# Mutational analysis of a nanobody designed against UPF0235 protein COW06_00880

The target is the bacterial UPF0235 protein COW06_00880.

Target sequence: MFPSLLNPTGKTHLRIKVTTKQPKTEYINTLDDGTIKIRLKAVPEKGKANEELIRFLAKELGVKKDTIEVISGATDTVKLVRIG

Starting nanobody, numbered sequentially along the chain: EVQLVESGGGVVQPGGSLRLSCAASGFTSRPTLMAWYRQAAGIERELIASILGFGVTDYVDSVKGRFTISRDNSENTMYLQMNSLRAEDTGLYYCARYNSLGSELAYWGQGTLVTVSS

A model of the two together, with the target as the first chain:
């Protein structure tokens, strides 16, 4: 079972499924297993999706981009992201 | 000056519903994370539900499927819809607001009492 994704006082890990080449960058919903679905405008090449995902999360969470790391799935649609 | 004010608590029968509100004022930035905690008599305050600034929610197992955390479009008011209430849900409910993840600093309301009894 995937552990809780939200920890207000510690490091936060997000399991994110991205869909690229979309009209708008936005959060869609959260699946029953805790996977967060986010659509991205970026194309799926040359790290552009990861760069856009990091920008989106930094803006939405009020944190600096350098606190956000894609620790698994950098080339996959399902990514594990650590924040903090 | 910043303030969080909970409301909507009351006495309800088992199986009933309540909707709690947490009204925020005085904040100049939107929250990174808001949360509901509850405290039963003689027990430490426990996190029960949380919501990230862009809408991702999480719940402890004991309330999952029964409680729903949400926010209004202005992001000034957070809600907790509590359905299928049980005696074990009795307690003082607090909202909390965090301006960043990993921060020890939170703003707290004074709490609203929920009593579930027949």
């Amino acid at each position: 079972m995937f552990p809780s994704l939200l920890n207000p006082t510690g490091k936060t890990h997000l399991r994110i499924k991205v869909t690229t080449k979309q009209p708008k960058t936005e959060y869609i919903n959260t699946l029953d297993d805790g996977t967060i679905k986010i659509r991205l405008k970026a194309v799926p090449e040359k790290g552009k999706a990861n760069e856009e995902l990091i920008r989106f999360l930094a803006k939405e969470l009020g944190v600096k981009k350098d606190t956000i790391e894609v620790i698994s799935g950098a080339t996959d649609t399902v990514k594990l992201v650590r924040i903090g | 000056e910043v303030q969080l004010v909970e409301s909507g608590g009351g006495v309800v029968q088992p199986g009933g519903s309540l909707r709690l509100s947490c009204a925020a004022s005085g904040f100049t930035s939107r929250p990174t994370l808001m949360a509901w905690y509850r405290q039963a008599a003689g027990i430490e305050r426990e996190l029960i539900a949380s919501i990230l600034g862009f809408g991702v929610t999480d719940y402890v197992d004991s309330v999952k499927g029964r409680f729903t955390i949400s926010r209004d479009n202005s992001e000034n008011t957070m809600y907790l819809q509590m359905n299928s209430l049980r005696a074990e849900d009795t307690g003082l409910y607090y909202c909390a607001r965090y301006n960043s993840l990993g921060s020890e600093l939170a703003y707290w309301g004074q709490g609203t009492l929920v009593t579930v009894s027949s």

All structures are computer models, and every effect on binding is predicted from them rather than measured.

(1) The first variant carries p.Leu33Pro/p.Ser100Gly. In the starting binder, Leu33 of CDR1 grazes target Leu6, while Ser100 of CDR3 has no stable partner. The predicted hold on the target is looser, so the starting sequence remains the working design. No reliable binding mode emerges. Proline restricts a backbone and glycine frees it, so either could disturb loop shape.

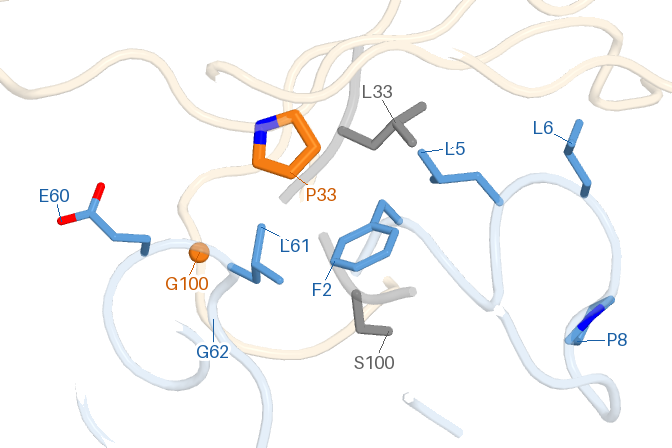
Close-up of p.Leu33Pro/p.Ser100Gly, with old side chains gray, new ones orange and target residues, including Leu6, Leu61 and Gly62, blue. Each close-up shows one of several predicted models, with close polar atoms joined by dashes; some don't hold up in repeat predictions, and the text doesn't count them.

(2) In p.Arg30Ser/p.Leu52Tyr, the binder gives up Arg30 of CDR1, salt-bridged to target Glu60, and Leu52 of CDR2, which rests on target Leu61. When the pair enters the working design, modelled binding is weakened, and it is dropped. The variant cannot be placed with confidence; a lost charge pair and crowding by tyrosine are both plausible causes.

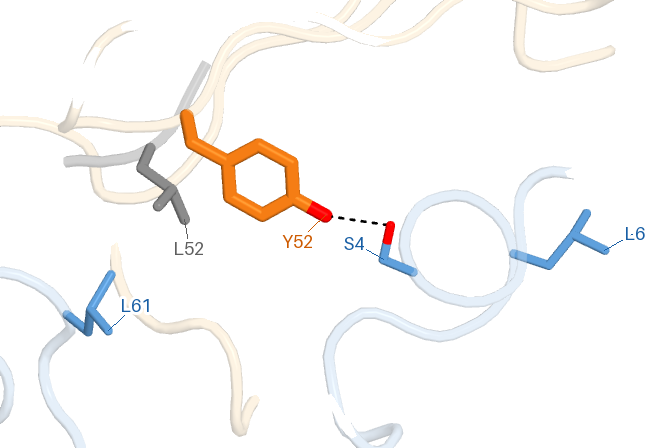
The p.Leu52Tyr site with target Ser4, Leu6 and Leu61.

(3) The variant p.Leu52Trp/p.Asp58Leu alters the same leucine together with CDR2 Asp58, which hydrogen-bonds to target Ser4 and lies against Leu6. Judged against the working design, it confers diminished predicted binding and is set aside. Its contacts are uncertain, but tryptophan may be too bulky, and a leucine side chain cannot reproduce the aspartate's hydrogen bond.

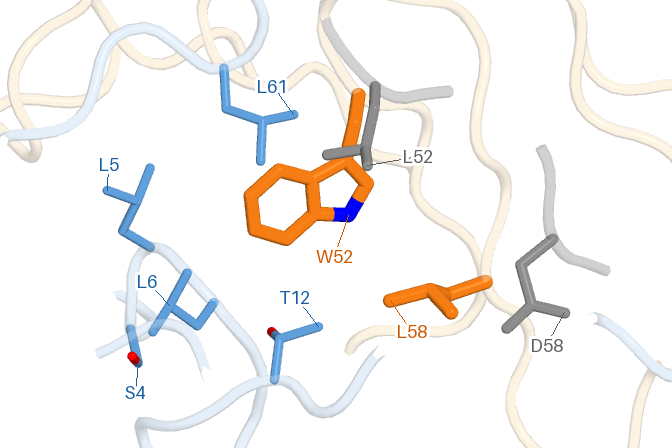
The p.Leu52Trp/p.Asp58Leu sites with target Ser4, Leu5, Leu6 and Leu61.

(4) The mutations p.Leu101Tyr/p.Gly102Lys fall in CDR3, where Leu101 nestles among target Thr12, Leu61 and Ile83, and Gly102 shares a backbone hydrogen bond with target Pro8. With both in place, the binder is predicted to underperform the working design, which stands. No dependable pose is found, possibly because this closely fitted segment has little room for larger residues.

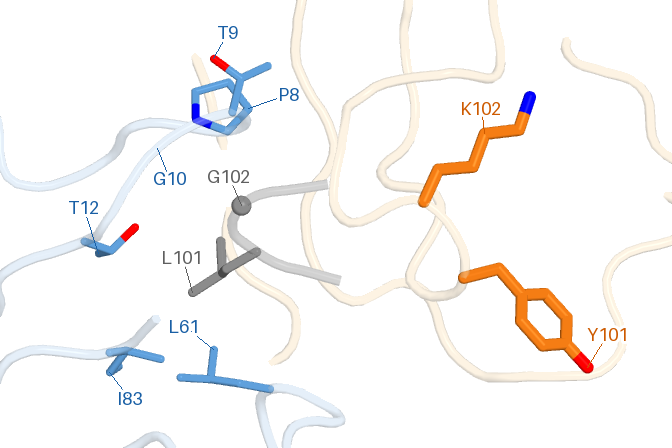
The p.Leu101Tyr/p.Gly102Lys variant laid onto the earlier pose, with target Pro8, Thr12, Leu61 and Ile83.

(5) In p.Thr32Val/p.Asn99Asp, the residues replaced are CDR1 Thr32, which touches target Leu61 and hydrogen-bonds to its backbone, and CDR3 Asn99, which has no persistent contact. The computed outcome is positive for binding, and the variant becomes the working design. Val32 still meets Leu61, without the hydrogen bond, while Asp99 brushes target Gly62. Elsewhere, binder Leu47 and Val60 gain packing against target Pro8 and Leu6 respectively, and binder Ser50 bonds to the backbone of target Leu5, although binder Phe54 leaves target Leu57 and Leu61. Nonpolar valine may suit its leucine neighbour, but the two mutations cannot be credited separately.

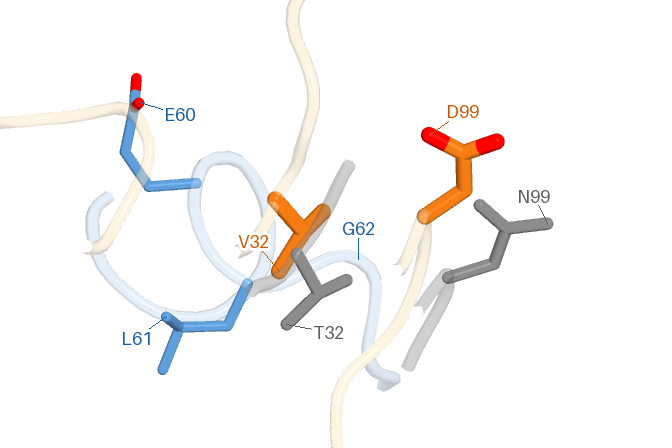
The p.Thr32Val/p.Asn99Asp sites with target Glu60, Leu61 and Gly62.

(6) The pair p.Val32Gln/p.Gly55Tyr replaces the valine lying on target Leu61 and a CDR2 glycine that skims target Tyr27. The expected hold on the target is far looser, and neither mutation is kept. No trustworthy pose is available to explain this. Glutamine may be too long and polar for the leucine contact, or the CDR2 turn may need the flexibility of glycine.

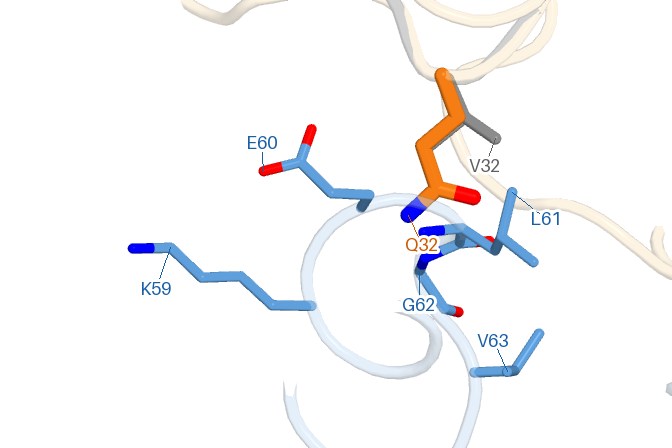
The p.Val32Gln mutation laid onto the earlier pose, with target Lys59 through Val63.

(7) The variant p.Gly53Ile/p.Ser100Arg changes CDR2 Gly53, which has no steady partner, and CDR3 Ser100, which now hydrogen-bonds to the backbone of target Gly62. On their introduction, predicted binding is improved, and both mutations join the working design. Arg100 keeps the bond and also packs against Gly62, while Ile53 lightly touches target Glu60 and Leu61. The backbone of binder Phe54 gains hydrogen bonds to target Tyr27 and Thr30, and binder Leu52 exchanges target Leu61 for Leu14. Binder Leu33 and Val56 lose target Pro8 and Tyr27 respectively. The gain may reflect a reseated CDR2, the added arginine packing, or both.

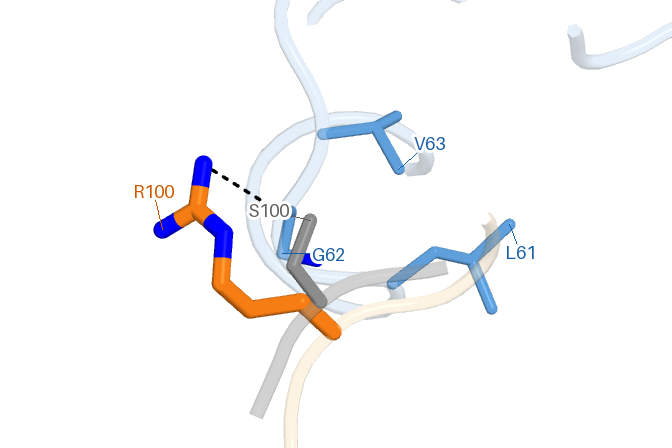
The p.Ser100Arg site with target Leu61, Gly62 and Val63.

(8) In p.Leu52Ile/p.Ser103Gln, the original leucine sits against target Leu5 and Leu14, and the CDR3 serine only grazes target Pro8 and Thr9. Relative to the working design, the pair confers diminished modelled binding and is discarded. Ile52 retains Leu5 but not Leu14, Gln103 stays marginal, and binder Arg100 loses its bond to target Gly62. Side-chain shape, beyond hydrophobicity alone, therefore seems to matter at position 52.

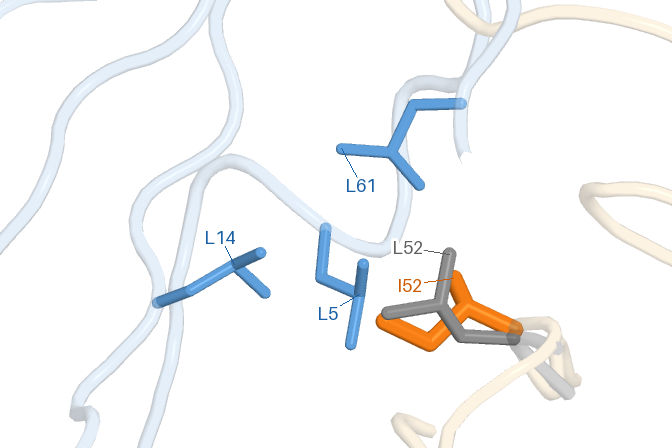
The p.Leu52Ile site with target Leu5, Leu14 and Leu61.

(9) The mutations p.Phe54Lys/p.Ser103Val involve the same peripheral serine and CDR2 Phe54, which in the working design lies against target Tyr27, Ile36, Leu57, Glu60 and Leu61. Carrying them, the binder is predicted to underperform the working design by a wide margin, and they are rejected. No convincing pose results. A likely reason is that charged lysine substitutes poorly for an aromatic ring on a largely nonpolar patch.

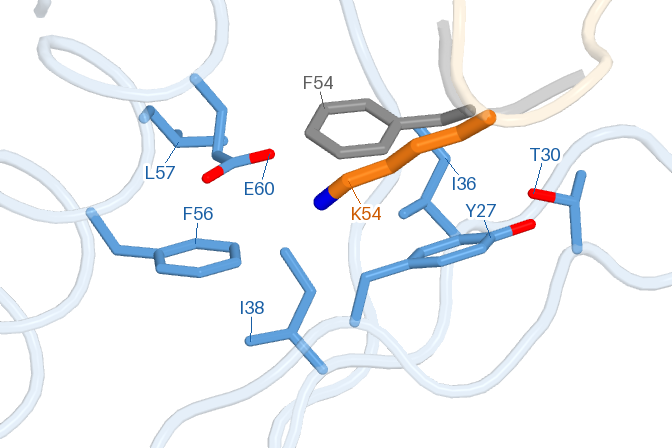
The p.Phe54Lys mutation laid onto the earlier pose, with target Tyr27, Ile36, Leu57 and Glu60.

(10) The variant p.Ser50Phe/p.Leu101Gly removes CDR2 Ser50, which touches target Leu5 and bonds to its backbone, and the CDR3 leucine seated among target Thr12, Leu61 and Ile83. The computed outcome is strongly negative for binding, leaving the working design unchanged. The binder shifts: Phe50 finds no stable partner, Gly101 scarcely reaches target Gly62, and binder Leu52, Phe54 and Asp58 lose packing on target Leu14, Leu61 and Leu5 respectively. Removing a polar and a hydrophobic anchor together probably unsettles the wider interface.

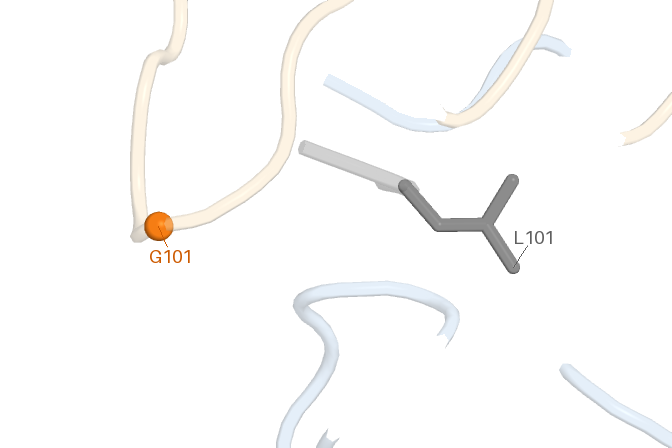
The p.Leu101Gly site, with the old binder laid onto the new pose and no target residue near enough to draw.

(11) The pair p.Leu52Tyr/p.Asp58Glu lies in CDR2, where Leu52 meets target Leu5 and Leu14, and Asp58 bonds to the backbone of target Leu5 while touching Leu5 and Leu6. The modelled hold on the target is much looser, so the pair is not retained. Both new residues hydrogen-bond to target Ser4, and Glu58 keeps Leu6, but neither engages Leu5, and binder Phe54 loses target Leu61. Bonds to Ser4 apparently do not repay the lost packing and backbone bond.

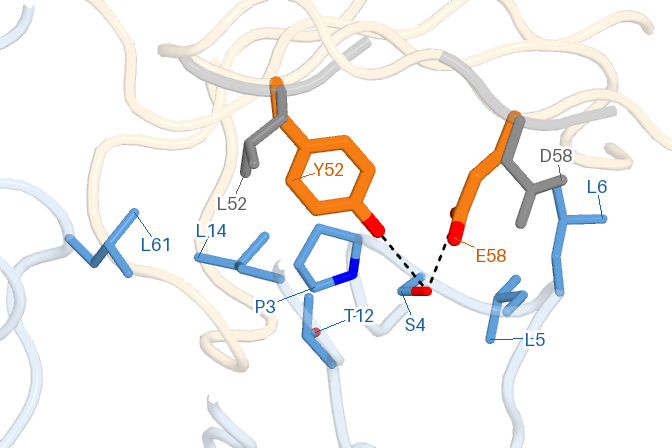
The p.Leu52Tyr/p.Asp58Glu sites with target Ser4, Leu5, Leu6 and Leu14.

(12) In p.Val56Tyr/p.Tyr98Ser, the residues exchanged are CDR2 Val56, in contact with target Pro3, Leu5 and Ile36, and CDR3 Tyr98, which rests on target Pro8. When these mutations are introduced, predicted binding is greatly weakened, and the working design stands. Tyr56 reaches target Phe2 and Leu5 but not Pro3 or Ile36, Ser98 makes no lasting contact, and binder Asp58 no longer packs against Leu5. Serine is probably too small to cover the proline, and tyrosine may fit the valine's niche poorly.

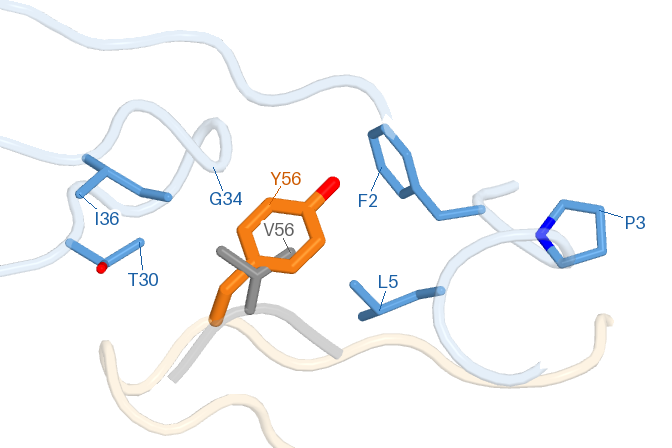
The p.Val56Tyr site with target Phe2, Pro3, Leu5 and Ile36.

(13) The variant p.Val32Asp/p.Gly102Tyr alters the valine on target Leu61 and the glycine whose backbone bonds to target Pro8. Compared with the working design, it confers sharply diminished predicted binding and is dropped. In a shifted pose, Asp32 still touches Leu61, while Tyr102 contacts target Gly10, Val63, Ile83 and Gly84 and hydrogen-bonds to Thr12 and Ile83. Binder Arg30 regains its salt bridge to target Glu60, yet the Pro8 bond disappears, and binder Leu52, Asp58 and Leu101 lose packing on target Leu14, Leu5 and Thr12 respectively. Tyrosine may win its contacts by displacing the binder, and a charge beside Leu61 may add to the cost.

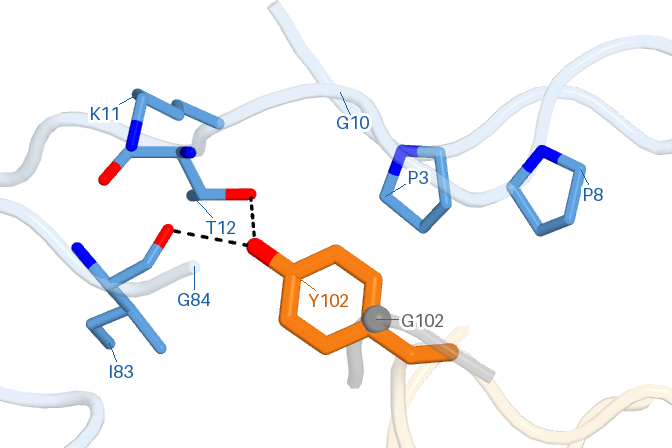
The p.Gly102Tyr site with target Pro8, Gly10, Thr12, Ile83 and Gly84.

(14) The mutations p.Leu33Tyr/p.Arg100Asp replace CDR1 Leu33, now against target Leu5, and the CDR3 arginine that touches and bonds to target Gly62. With them, the binder is expected to underperform the working design, and neither is adopted. Tyr33 meets target Leu6 instead, and Asp100 touches Gly62 without the hydrogen bond. Binder Arg30 pairs with target Glu60 and binder Gly102 bonds to Gly62, but binder Leu101 loses target Thr12 and Ile83. That packing may be worth more than the polar gains.

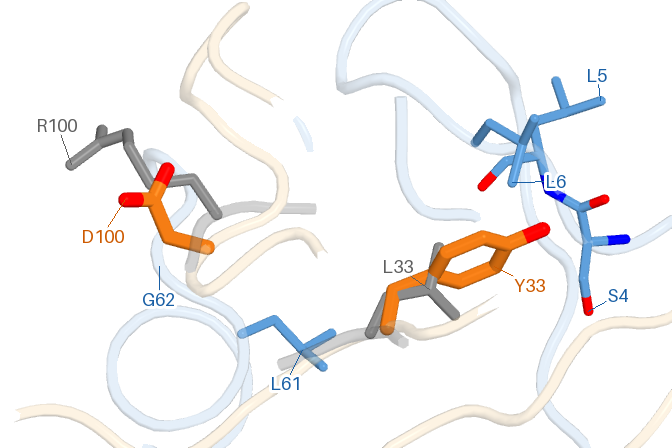
The p.Leu33Tyr/p.Arg100Asp sites with target Leu5, Leu6, Leu61 and Gly62.

(15) The pair p.Tyr59Leu/p.Tyr98Leu substitutes a CDR2 tyrosine that brushes target Leu6 and the CDR3 tyrosine on target Pro8. The computed result is negative for binding, and the working design is retained. The pose moves, with Leu59 disengaged, Leu98 on Leu6 and binder Trp108 reaching target Phe2. Binder Asp58 and Leu101 lose packing on target Leu5 and Thr12 respectively. Together with variant 12, this suggests that an aromatic ring against Pro8 helps to seat the binder.

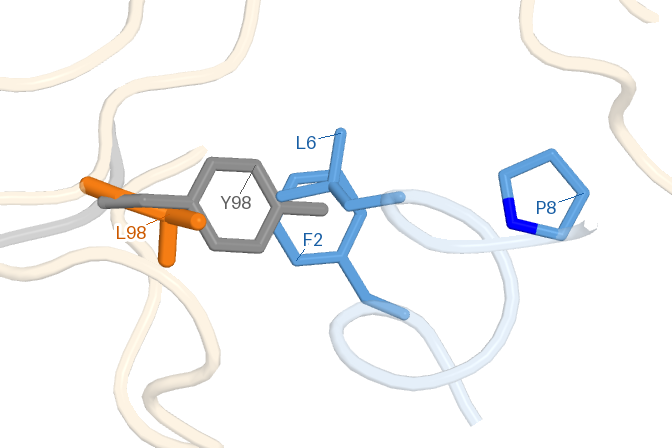
The p.Tyr98Leu site with target Phe2, Leu6 and Pro8.

(16) In p.Ile53Leu/p.Glu104Ser, both original residues make only glancing contacts, CDR2 Ile53 with target Glu60 and Leu61, and CDR3 Glu104 with target Thr9. The predicted hold on the target is looser, and the variant is set aside. Leu53 packs against Glu60, while Ser104 has no steady partner. These small contact changes do not explain the result.

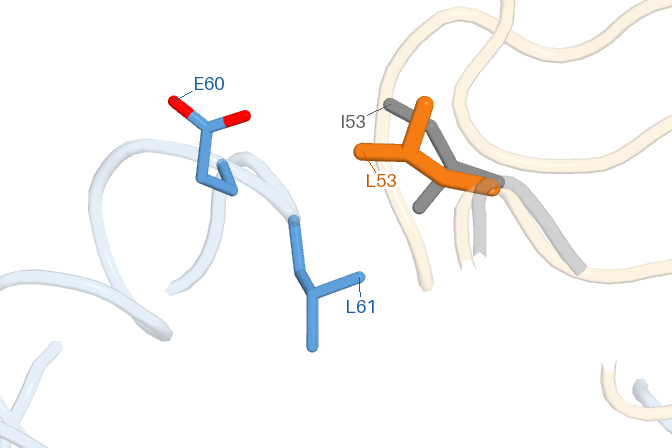
The p.Ile53Leu site with target Glu60 and Leu61.

(17) The variant p.Phe54Pro/p.Asp99Glu changes CDR3 Asp99, which skims target Leu61 and Gly62, and CDR2 Phe54, whose ring covers the patch around target Ile36 and Leu57 and whose backbone bonds to target Tyr27 and Thr30. When the pair is introduced, modelled binding is severely weakened, and it is not carried forward. The pose cannot be established, but proline lacks both an aromatic ring and a backbone amide hydrogen, so it could compromise both kinds of contact.

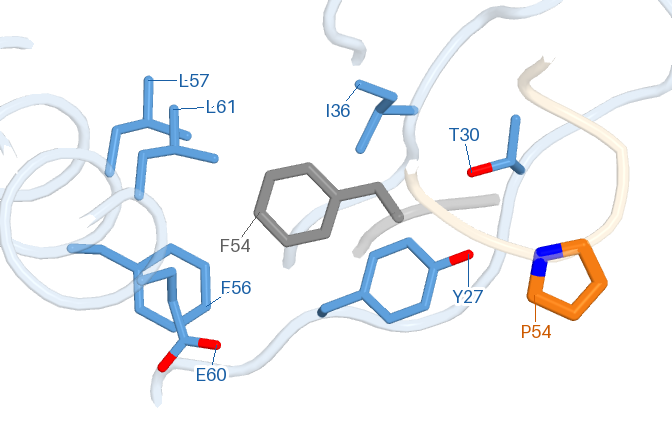
The p.Phe54Pro mutation laid onto the earlier pose, with target Tyr27, Thr30, Ile36, Leu57 and Leu61.

The best design overall is variant 7, which carries p.Thr32Val/p.Gly53Ile/p.Asn99Asp/p.Ser100Arg. It is predicted to bind far better than the starting nanobody, and its interface is modelled with moderate confidence.

Final sequence: EVQLVESGGGVVQPGGSLRLSCAASGFTSRPVLMAWYRQAAGIERELIASILIFGVTDYVDSVKGRFTISRDNSENTMYLQMNSLRAEDTGLYYCARYDRLGSELAYWGQGTLVTVSS

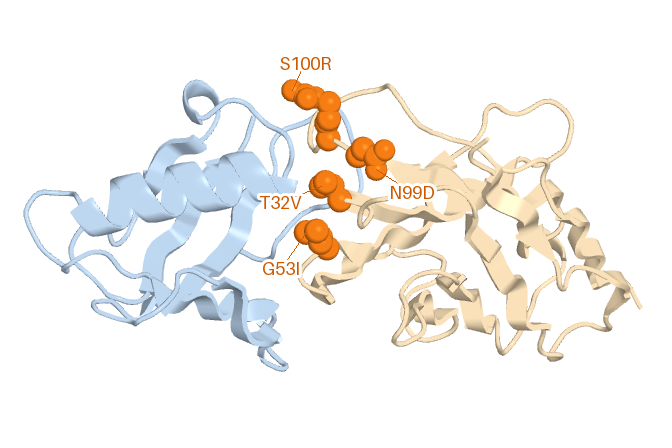
The whole final complex, with the target pale blue, the binder pale orange and side chains that differ from the start as orange spheres.

Because all mutations come in pairs, the preferences of individual positions remain inferences. The predictions favor a binder that covers the target's nonpolar surface with closely fitted side chains and secures them with hydrogen bonds to its backbone. In CDR2, this means aromatic Phe54 on the patch formed by target Tyr27, Ile36, Leu57 and Leu61, Leu52 spanning target Leu5 and Leu14, and compact Val56 beside target Pro3, Leu5 and Ile36. The short polar side chains of binder Ser50 and Asp58 suit the backbone of target Leu5, while binder Leu33 and the framework residues Leu47 and Val60 add nonpolar cover along the same N-terminal segment.

In CDR3, the predictions favor aromatic Tyr98 and small Gly102 at target Pro8, Leu101 among target Thr12, Leu61 and Ile83, and a residue such as Arg100 that can bond to the backbone of target Gly62. In CDR1, small nonpolar Val32 suits target Leu61. Binder Ile53 and Asp99 accompany the gains, although their contacts are slight. The predictions disfavor charge at binder positions 32 and 54, proline at 33 and 54, bulky rings at 50, 52, 56 and 102, and the loss of Phe54, Tyr98 or Leu101. New hydrogen bonds or salt bridges are not expected to help when they come at the expense of this packing.